# Building a nanobody interface on a helical, charge-studded surface

A binder for this site faces a mixed chemical problem. The surface is largely helical, with greasy leucines set among acidic, basic and small polar residues. A good partner has to cover the hydrophobic patches, answer the charges with opposite ones, and leave few polar groups without a partner.

The target is a LysR family transcriptional regulator from Bacillota, possibly only one domain of it. Proteins of this family are bacterial transcription factors that bind DNA. Everything reported here, structures and outcomes alike, is computed; nothing has been measured at the bench.

Target sequence: MELRQLSYFTTIVNEGNISQAAKKLNISQPPLSHQMKLLEAELGVTLFERGSRHIRLTPAGKTFYDRALAILDLSQTARTELTAQKQEIQGVVRLGIISSAVDL

The binder is a nanobody, a single antibody domain that usually makes contact through three loops, CDR1 to CDR3. Residues are numbered sequentially along each chain.

Starting nanobody: QVQLQESGGGLVQAGGSLRLSCAASGSTFGIIGMGWYRQAPGKQRELVAAIYRGDLKVYANSVKGRFTISRDNAANTVYLQMNSLKPEDTAVYYCNVRKLVDAVKFENYWGQGTQVTVSS

This is the structural model for those sequences.
């Protein structure tokens, strides 16, 4: 599972249309669709409901969307904190992410 | 534009408790996460706790088991219950809101900060 796949997935959901997501991501639609099939196969779940013109998420898809947004945000936060854009060392964010935090 | 209103800081004895609040207003559509960072003098700003869509909570290891993050979605308000406070928790605590814009871009909004001082 790669950060690129999460970005692709969240962009499809936010745009509500695979064609518009491909344009936003500056790639063609076939590789975007292929990566979504690979992602679903790796996760062992279906993320998108079938048979609709509109993008609709399965229950697993809704859960994964929320998790993907959090992962992408934390990844960007870590990168931003490590890079000193004003030639100053920024604080390093130490995240104690427990993969089983669902018990909270 | 998102405006943040923080409250709840102050001076407390070691072992005591404080509760921080942060209310977000303005253009709140697209908020994906809310939380708290802290910065002690001469130290780097660090994440304390965050709460994301779908009730995913993240804590720094140094506060786990002592601090609890929660939110009121209707009020766009995040809370940090800080129990068993220690002198090393002394810092300025900043509310942070993460907003998704343009389908792919995250924007940060920061509060003004509230001082928490824990005396021994």
């Amino acid at each position: 599972m790669e950060l690129r796949q999460l970005s692709y997935f969240t962009t499809i959901v936010n745009e509500g249309n695979i064609s518009q997501a491909a344009k936003k991501l500056n790639i063609s639609q076939p590789p975007l669709s292929h990566q979504m099939k690979l992602l679903e196969a790796e996760l062992g779940v279906t993320l998108f409901e079938r048979g609709s013109r509109h993008i609709r998420l399965t229950p697993a898809g809704k859960t994964f969307y929320d998790r993907a947004l959090a992962i992408l945000d934390l990844s960007q936060t870590a990168r931003t904190e490590l890079t000193a854009q004003k030639q100053e060392i920024q604080g390093v964010v130490r995240l104690g992410i427990i993969s089983s935090a669902v018990d909270l | 534009q998102v405006q943040l209103q923080e409250s709840g800081g102050g001076l407390v004895q070691a072992g005591g408790s404080l509760r921080l609040s942060c209310a977000a207003s303005g253009s709140t559509f697209g908020i994906i996460g809310m939380g708290w960072y802290r910065q002690a003098p001469g130290k780097q700003r660090e994440l304390v706790a965050a709460i994301y869509r779908g009730d995913l909570k993240v804590y720094a290891n140094s506060v786990k088991g002592r601090f609890t993050i929660s939110r009121d979605n209707a009020a766009n308000t995040v809370y940090l219950q800080m129990n068993s406070l220690k002198p090393e928790d002394t810092a300025v605590y900043y509310c942070n809101v993460r907003k998704l814009v343009d389908a792919v871009k995250f924007e940060n909004y920061w509060g003004q900060g509230t001082q928490v001082t824990v005396s021994s």

In the starting model, the binder's Ile32 (CDR1) lies against target Leu69 and Asp73. From CDR2, Tyr52 covers target Ala70, Asp73 and Leu74 and hydrogen-bonds to Asp73, while Leu56 rests on target Arg67. From CDR3, Arg98 forms a salt bridge with target Asp73, Asp102 forms one with target Lys24, and Phe106 lies against target Leu72, Asp73 and Gln76. This design is the first reference, and each candidate is compared with the reference of its moment.

## Asparagine in place of Arg53 and asparagine in place of Val104

The first candidate carries two mutations. Arg53, in CDR2, touches target Tyr65 and Asp66 and forms a salt bridge with Asp66. Val104, in CDR3, sits against target Thr11.

Predicted affinity rises, and the candidate becomes the reference. Asn53 keeps only slight contact with target Asp66 and Arg67, so the salt bridge is gone. Asn104 gains hydrogen bonds to target Ser7, Thr10 and Thr11 as the pose shifts. A polar side chain probably suits this polar patch better than valine does, though the pair was tested only together.

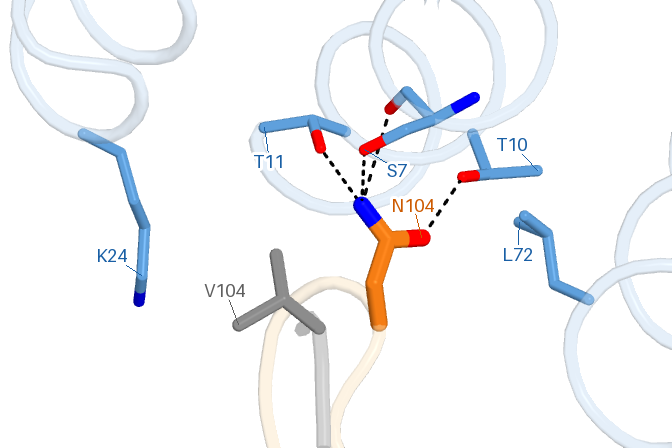
Asparagine in place of Val104, with the old side chain gray, the new one orange, and target residues including Ser7, Thr10 and Thr11 blue. Each close-up shows one of several predicted models, with close polar atoms joined by dashes; the description keeps to bonds found in a majority of the models.

## Arginine in place of Ile32

Ile32, in CDR1, lies against target Leu69 and Asp73. The mutation exchanges a greasy side chain for a long, positively charged one.

It is predicted to weaken binding, and the reference stays. The model gives no trustworthy placement for Arg32, so there are no new contacts to read. A likely reason is that a charged group is a poor partner for Leu69, and the nearby Asp73 does not make up for it.

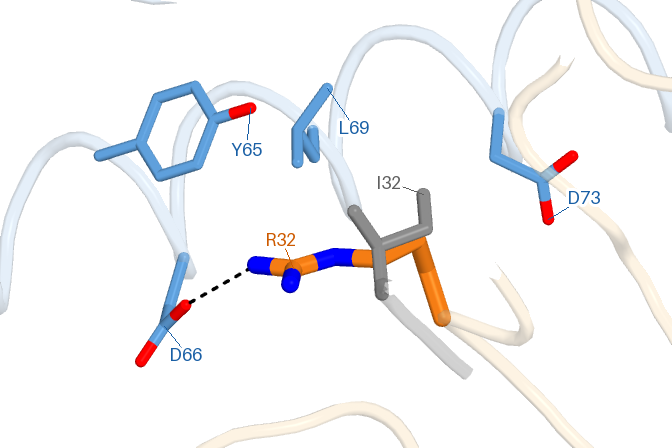
Arginine in place of Ile32, near target Tyr65, Asp66, Leu69 and Asp73.

## Aspartate in place of Phe29

Phe29 is also in CDR1 but has no steady contact with the target. The mutation swaps a large aromatic ring for a small acid.

The change is predicted to be tolerated, with affinity about level, and it is not carried forward. Asp29 makes no steady target contact either. Elsewhere, the backbone of the binder's Asn104 loses a hydrogen bond to target Gln76. The flat result fits a position that lies away from the interface.

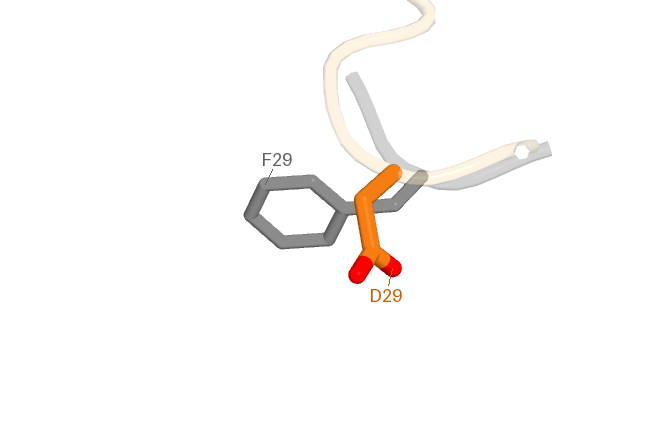
Aspartate in place of Phe29, with no target residue close enough to be drawn.

## Arginine in place of Tyr52 and valine in place of Phe106

Both mutations fall on aromatic residues. Tyr52 covers target Ala70, Asp73 and Leu74 and hydrogen-bonds to Asp73. Phe106 now reaches target Leu69 as well as Leu72, Asp73 and Gln76.

The pair is predicted to be severely damaging, and the reference is unchanged. No reliable pose emerges. Losing two aromatic contact surfaces at once is a plausible cause, but the pair cannot show which loss matters more.

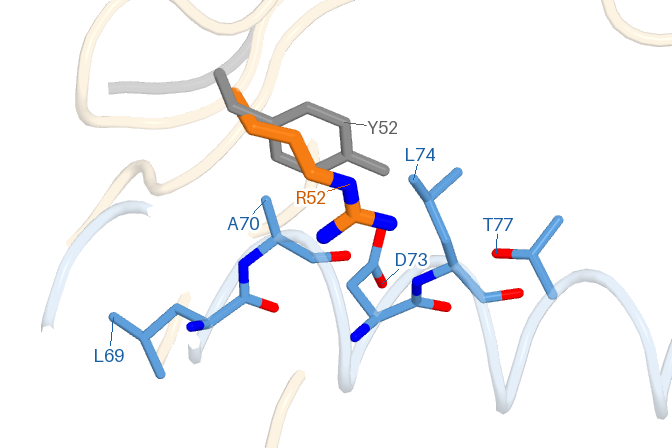
Arginine in place of Tyr52, laid onto the earlier design's pose, near target Leu69, Ala70, Asp73, Leu74 and Thr77.

## Lysine in place of Leu56 and threonine in place of Arg98

Leu56, in CDR2, rests on target Arg67. Arg98, in CDR3, lies against target Asp73 and forms a salt bridge with it.

Predicted affinity falls steeply, and neither mutation is kept. The model cannot settle on how this candidate would sit. Both changes look unfavorable on charge: Lys56 would bring a positive group toward target Arg67, and Thr98 has no charge to offer Asp73. Their shares cannot be separated.

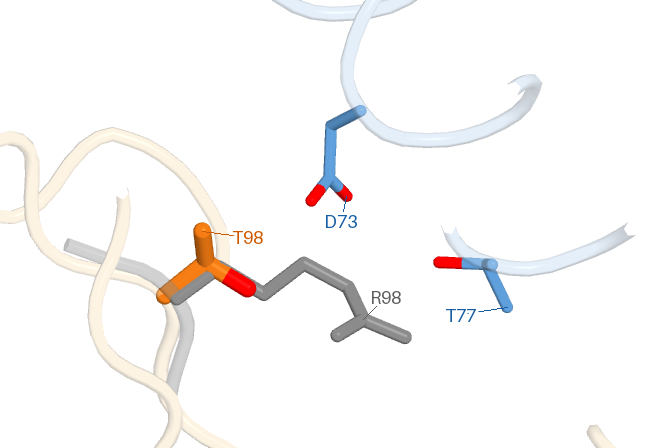
Threonine in place of Arg98, laid onto the earlier design's pose, near target Asp73 and Thr77.

## Leucine in place of Phe106

Here Phe106 changes alone. It touches target Leu69, Leu72, Asp73 and Gln76, and leucine keeps the greasy character while giving up the aromatic ring.

Predicted affinity hardly moves, and the reference keeps its phenylalanine. The pose shifts: Leu106 now lies against target Asp73 and Leu95, and its backbone hydrogen-bonds with that of target Val93. The binder's Tyr37 gains contact with target Thr77, while Leu100 loses target Leu69. Gains and losses may roughly cancel, with leucine still supplying a hydrophobic surface.

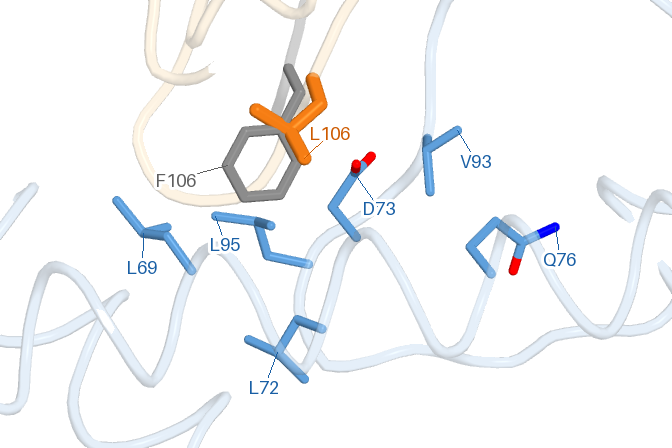
Leucine in place of Phe106, near target Leu69, Leu72, Asp73, Gln76, Val93 and Leu95.

## Aspartate in place of Tyr52

This candidate changes only Tyr52, the CDR2 residue that covers target Ala70, Asp73 and Leu74 and hydrogen-bonds to Asp73.

The mutation is expected to hurt, and it is set aside. Asp52 has no dependable modelled position. The probable reason is charge: an acid replaces an aromatic ring right beside the target's own acid, Asp73.

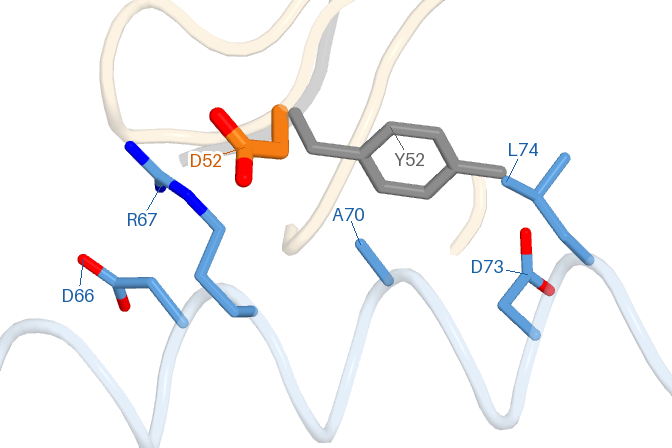
Aspartate in place of Tyr52, laid onto the earlier design's pose, near target Asp66, Arg67, Ala70, Asp73 and Leu74.

## Valine in place of Tyr52 and valine in place of Leu100

Tyr52 has the contacts just described. Leu100, in CDR3, lies against target Leu69. Both replacements are hydrophobic and smaller.

The candidate is predicted to bind much more weakly, so the reference stands. No convincing pose is found. Valine cannot supply tyrosine's ring or its hydrogen bond to Asp73, which may account for part of the loss; the contribution of Leu100 stays hidden.

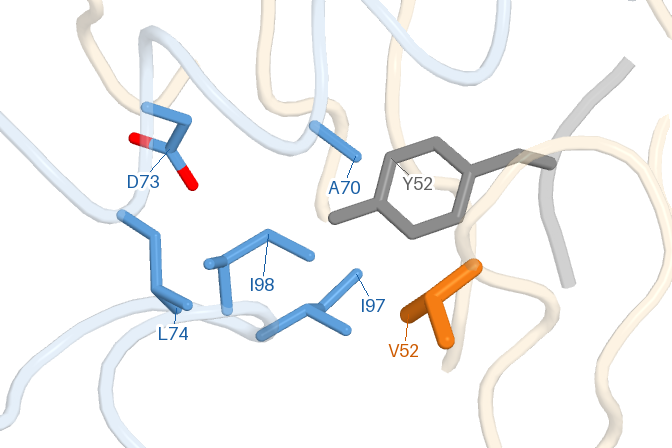
Valine in place of Tyr52, near target Ala70, Asp73, Leu74, Ile97 and Ile98.

## Methionine in place of Val58 and valine in place of Ala103

Val58, in CDR2, makes only slight contact with target Leu74. Ala103, in CDR3, lies against target Thr11 and Lys24. Both mutations enlarge a hydrophobic side chain.

The pair is predicted to strengthen binding, and both mutations enter the reference. Met58 now rests firmly on target Leu74, and Val103 stays against Lys24. As the pose shifts, the backbone of Phe106 gains a hydrogen bond to target Gln76, and the binder's Asp102 is no longer close to the like-charged target Glu15. Greater hydrophobic contact at Leu74 may help, but neither mutation can be credited alone.

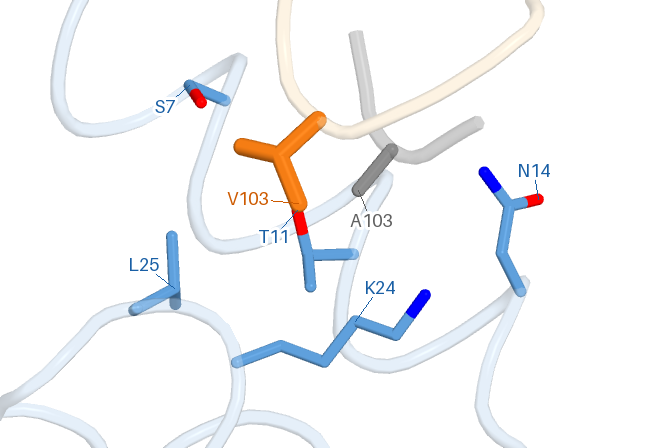
Valine in place of Ala103, near target Ser7, Thr11, Asn14, Lys24 and Leu25.

## Glutamate in place of Gly54 and lysine in place of Leu100

Gly54, in CDR2, hydrogen-bonds through its backbone to target Arg67. In the current pose, Leu100 makes only light contact with target Asn14 and Leu69.

Predicted affinity drops heavily, and the reference is retained. The model offers no confident arrangement. Glutamate might have been expected to pair with Arg67, so charge matching alone does not predict this result. Lysine is a poor match for Leu69, but the two effects remain tangled.

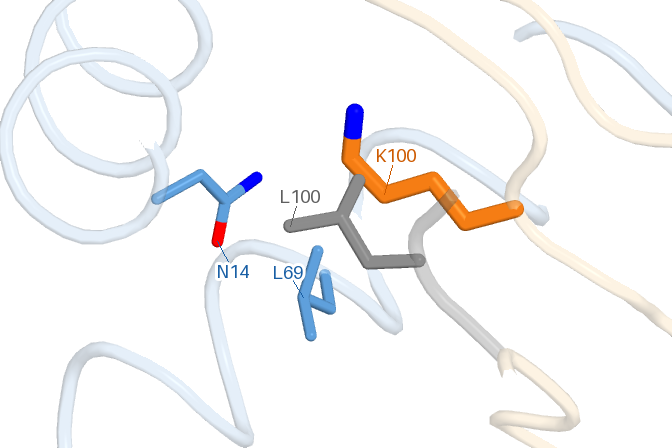
Lysine in place of Leu100, near target Asn14 and Leu69.

## Asparagine in place of Tyr59

Tyr59, at the end of CDR2, has no steady contact with the target. Asparagine is smaller and has no aromatic ring.

The mutation is predicted to be neutral, and it is not adopted. The pose shifts, and Asn59 comes into faint contact with target Ala101 and Asp103. Contacts this slight give little reason to expect a change.

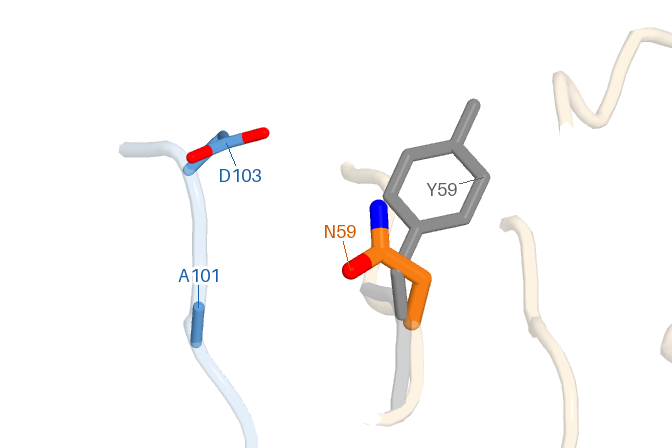
Asparagine in place of Tyr59, with the old binder laid onto the new pose, near target Ala101 and Asp103.

## Glutamate in place of Tyr52 and valine in place of Asn104

Tyr52 still covers target Ala70, Asp73 and Leu74 and hydrogen-bonds to Asp73. Asn104 makes only light contact with target Ser7, Leu72 and Gln76 in this pose.

The pair is predicted to be strongly damaging, and the reference does not change. Again no pose can be trusted. Glutamate would place a negative charge near target Asp73, a likely source of trouble, while the effect of returning valine to position 104 cannot be isolated.

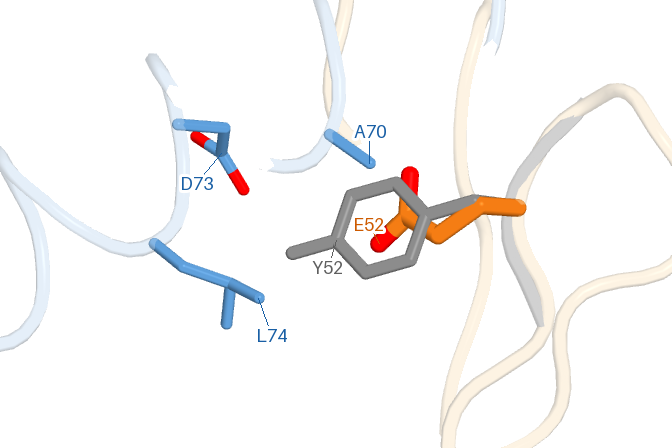
Glutamate in place of Tyr52, laid onto the earlier design's pose, near target Ala70, Asp73 and Leu74.

## Alanine in place of Gly33

Gly33 is in CDR1, next to Ile32, but has no steady target contact itself. The mutation adds a single methyl group.

It is predicted to be advantageous, and Ala33 joins the reference. Ala33 does not touch the target either, and the one recorded difference is a loss: Arg98 no longer lies against target Asp73, though their salt bridge remains. The contacts do not explain the gain.

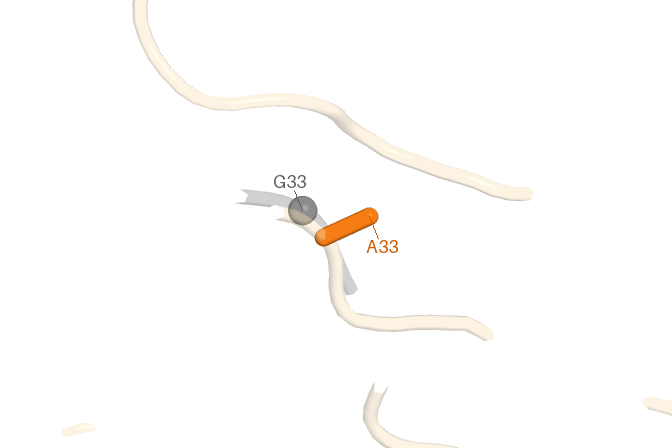
Alanine in place of Gly33, with no target residue close enough to be drawn.

## Leucine in place of Arg98 and alanine in place of Phe106

Arg98 forms a salt bridge with target Asp73 and a hydrogen bond to target Thr77. Phe106 lies against target Leu72, Asp73 and Gln76.

Predicted affinity collapses, and the reference remains as it was. No believable pose is produced. Leucine cannot answer the charge of Asp73, and alanine offers far less surface than phenylalanine; either loss, or both, could be responsible.

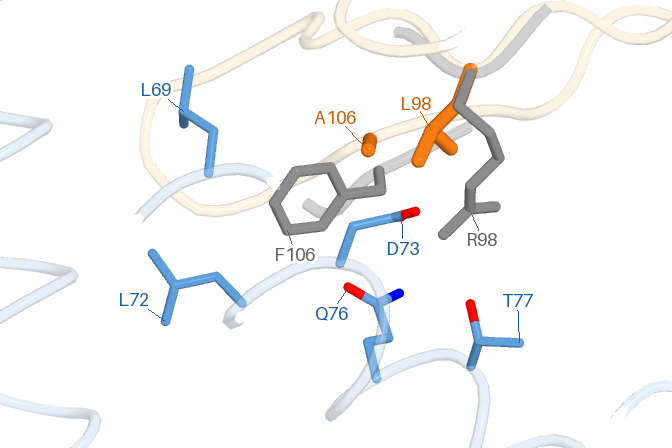
Leucine in place of Arg98 and alanine in place of Phe106, laid onto the earlier design's pose, near target Leu69, Leu72, Asp73, Gln76 and Thr77.

## Leucine in place of Met58 and arginine in place of Phe106

Met58 touches target Leu74, Val102 and Leu104. Phe106 has the same contacts as in the previous candidate.

The pair is predicted to bind more weakly, and it is dropped. This time there is a pose to inspect. Leu58 keeps only target Leu74. Arg106 forms a salt bridge with target Asp73 and hydrogen bonds to Gln76 and Thr77, but no longer lies against Leu72. The lost hydrophobic contact may outweigh the new polar ones, though the contacts alone do not settle it.

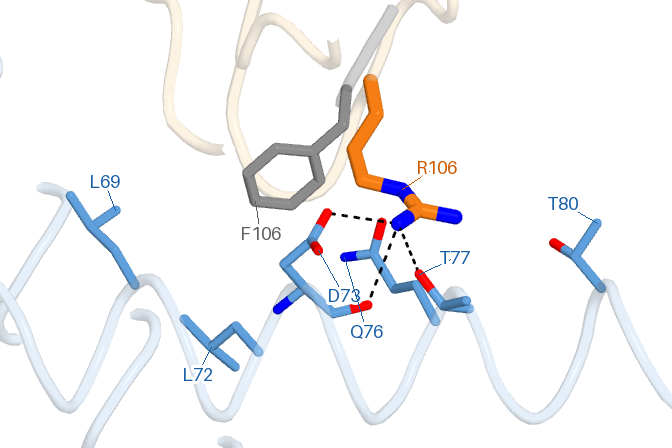
Arginine in place of Phe106, near target Leu69, Leu72, Asp73, Gln76, Thr77 and Thr80.

## Serine in place of Asn104 and glycine in place of Asn108

Asn104 hydrogen-bonds to target Ser7. Asn108, later in CDR3, has no steady target contact.

The candidate is predicted to bind more tightly, and both mutations are carried forward. Ser104 keeps the hydrogen bond to Ser7, and Gly108 stays clear of the target. Arg98 again lies against target Asp73, and Phe106 regains target Leu69. A small polar side chain evidently fits the modelled Ser7 contact, but which mutation brings the gain is unknown.

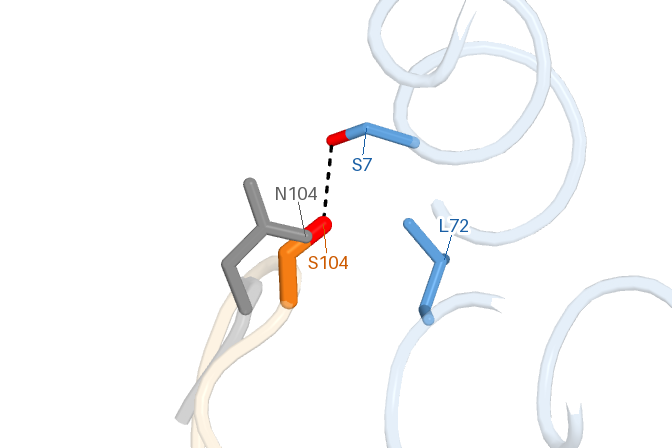
Serine in place of Asn104, near target Ser7 and Leu72.

## Alanine in place of Ser104 and proline in place of Phe106

Ser104 hydrogen-bonds to target Ser7. Phe106 lies against target Leu69, Leu72, Asp73 and Gln76, and its backbone hydrogen-bonds to Gln76.

The pair is predicted to weaken binding greatly, and the reference is kept. No pose holds up. Alanine's side chain cannot hydrogen-bond to Ser7, and proline lacks the aromatic ring, so both changes plausibly contribute.

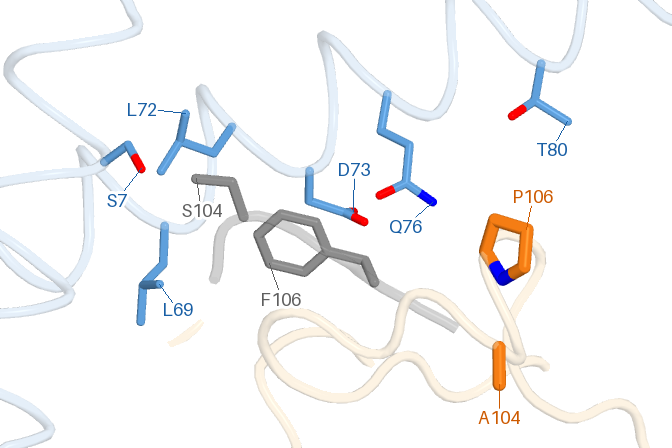
Alanine in place of Ser104 and proline in place of Phe106, laid onto the earlier design's pose, near target Ser7, Leu69, Leu72, Asp73, Gln76 and Thr80.

## The best design

The best design is the reference that came out of the serine and glycine candidate. It differs from the start by Ala33, Asn53, Met58, Val103, Ser104 and Gly108, and its predicted affinity is far higher.

Final nanobody: QVQLQESGGGLVQAGGSLRLSCAASGSTFGIIAMGWYRQAPGKQRELVAAIYNGDLKMYANSVKGRFTISRDNAANTVYLQMNSLKPEDTAVYYCNVRKLVDVSKFEGYWGQGTQVTVSS

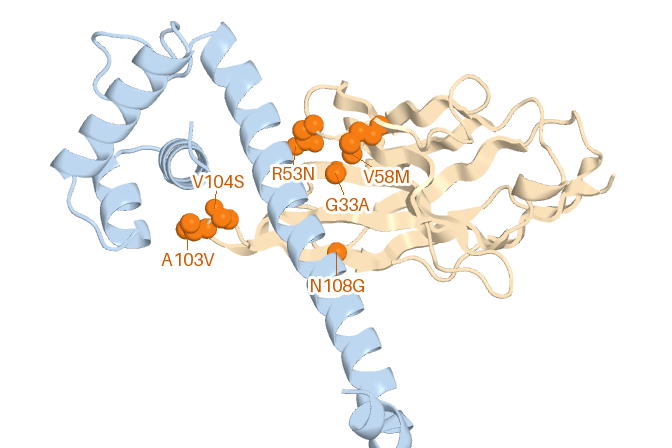
The whole final complex, with the target pale blue, the binder pale orange, and the side chains that differ from the start shown as orange spheres.

## What this target wants from a binder

The predictions favor a tyrosine at binder position 52, against target Ala70, Asp73 and Leu74. All four replacements lower predicted affinity. Only aspartate was tried alone, so it gives the clearest evidence; arginine, valine and glutamate each came with a second mutation.

Position 106 favors a large hydrophobic residue facing target Leu69 and Leu72. Leucine alone is about as good as phenylalanine. Valine, alanine, arginine and proline all appear in losing pairs, so the case against each is suggestive only.

Position 32 favors a hydrophobic side chain, since arginine alone hurts. Arg98 offers the positive charge that target Asp73 calls for, and both pairs that remove it fare very badly, though neither isolates it. Leu56 and Leu100 are likewise best left hydrophobic, on evidence from pairs alone.

At position 104, a small polar residue that can hydrogen-bond to target Ser7 is favored: asparagine and then serine arrive in improving pairs, while valine and alanine appear in losing ones. Methionine at 58 looks useful against target Leu74, again with shared credit.

Two cautions follow. Avoid placing acids beside target Asp73, and do not assume that a new salt bridge repays lost hydrophobic contact: Arg106 gains one in a losing pair, while Asn53 gives one up in a winning pair. Finally, positions away from the target can be neutral, as 29 and 59 are, or helpful for reasons the contacts do not show, as alanine at 33 is.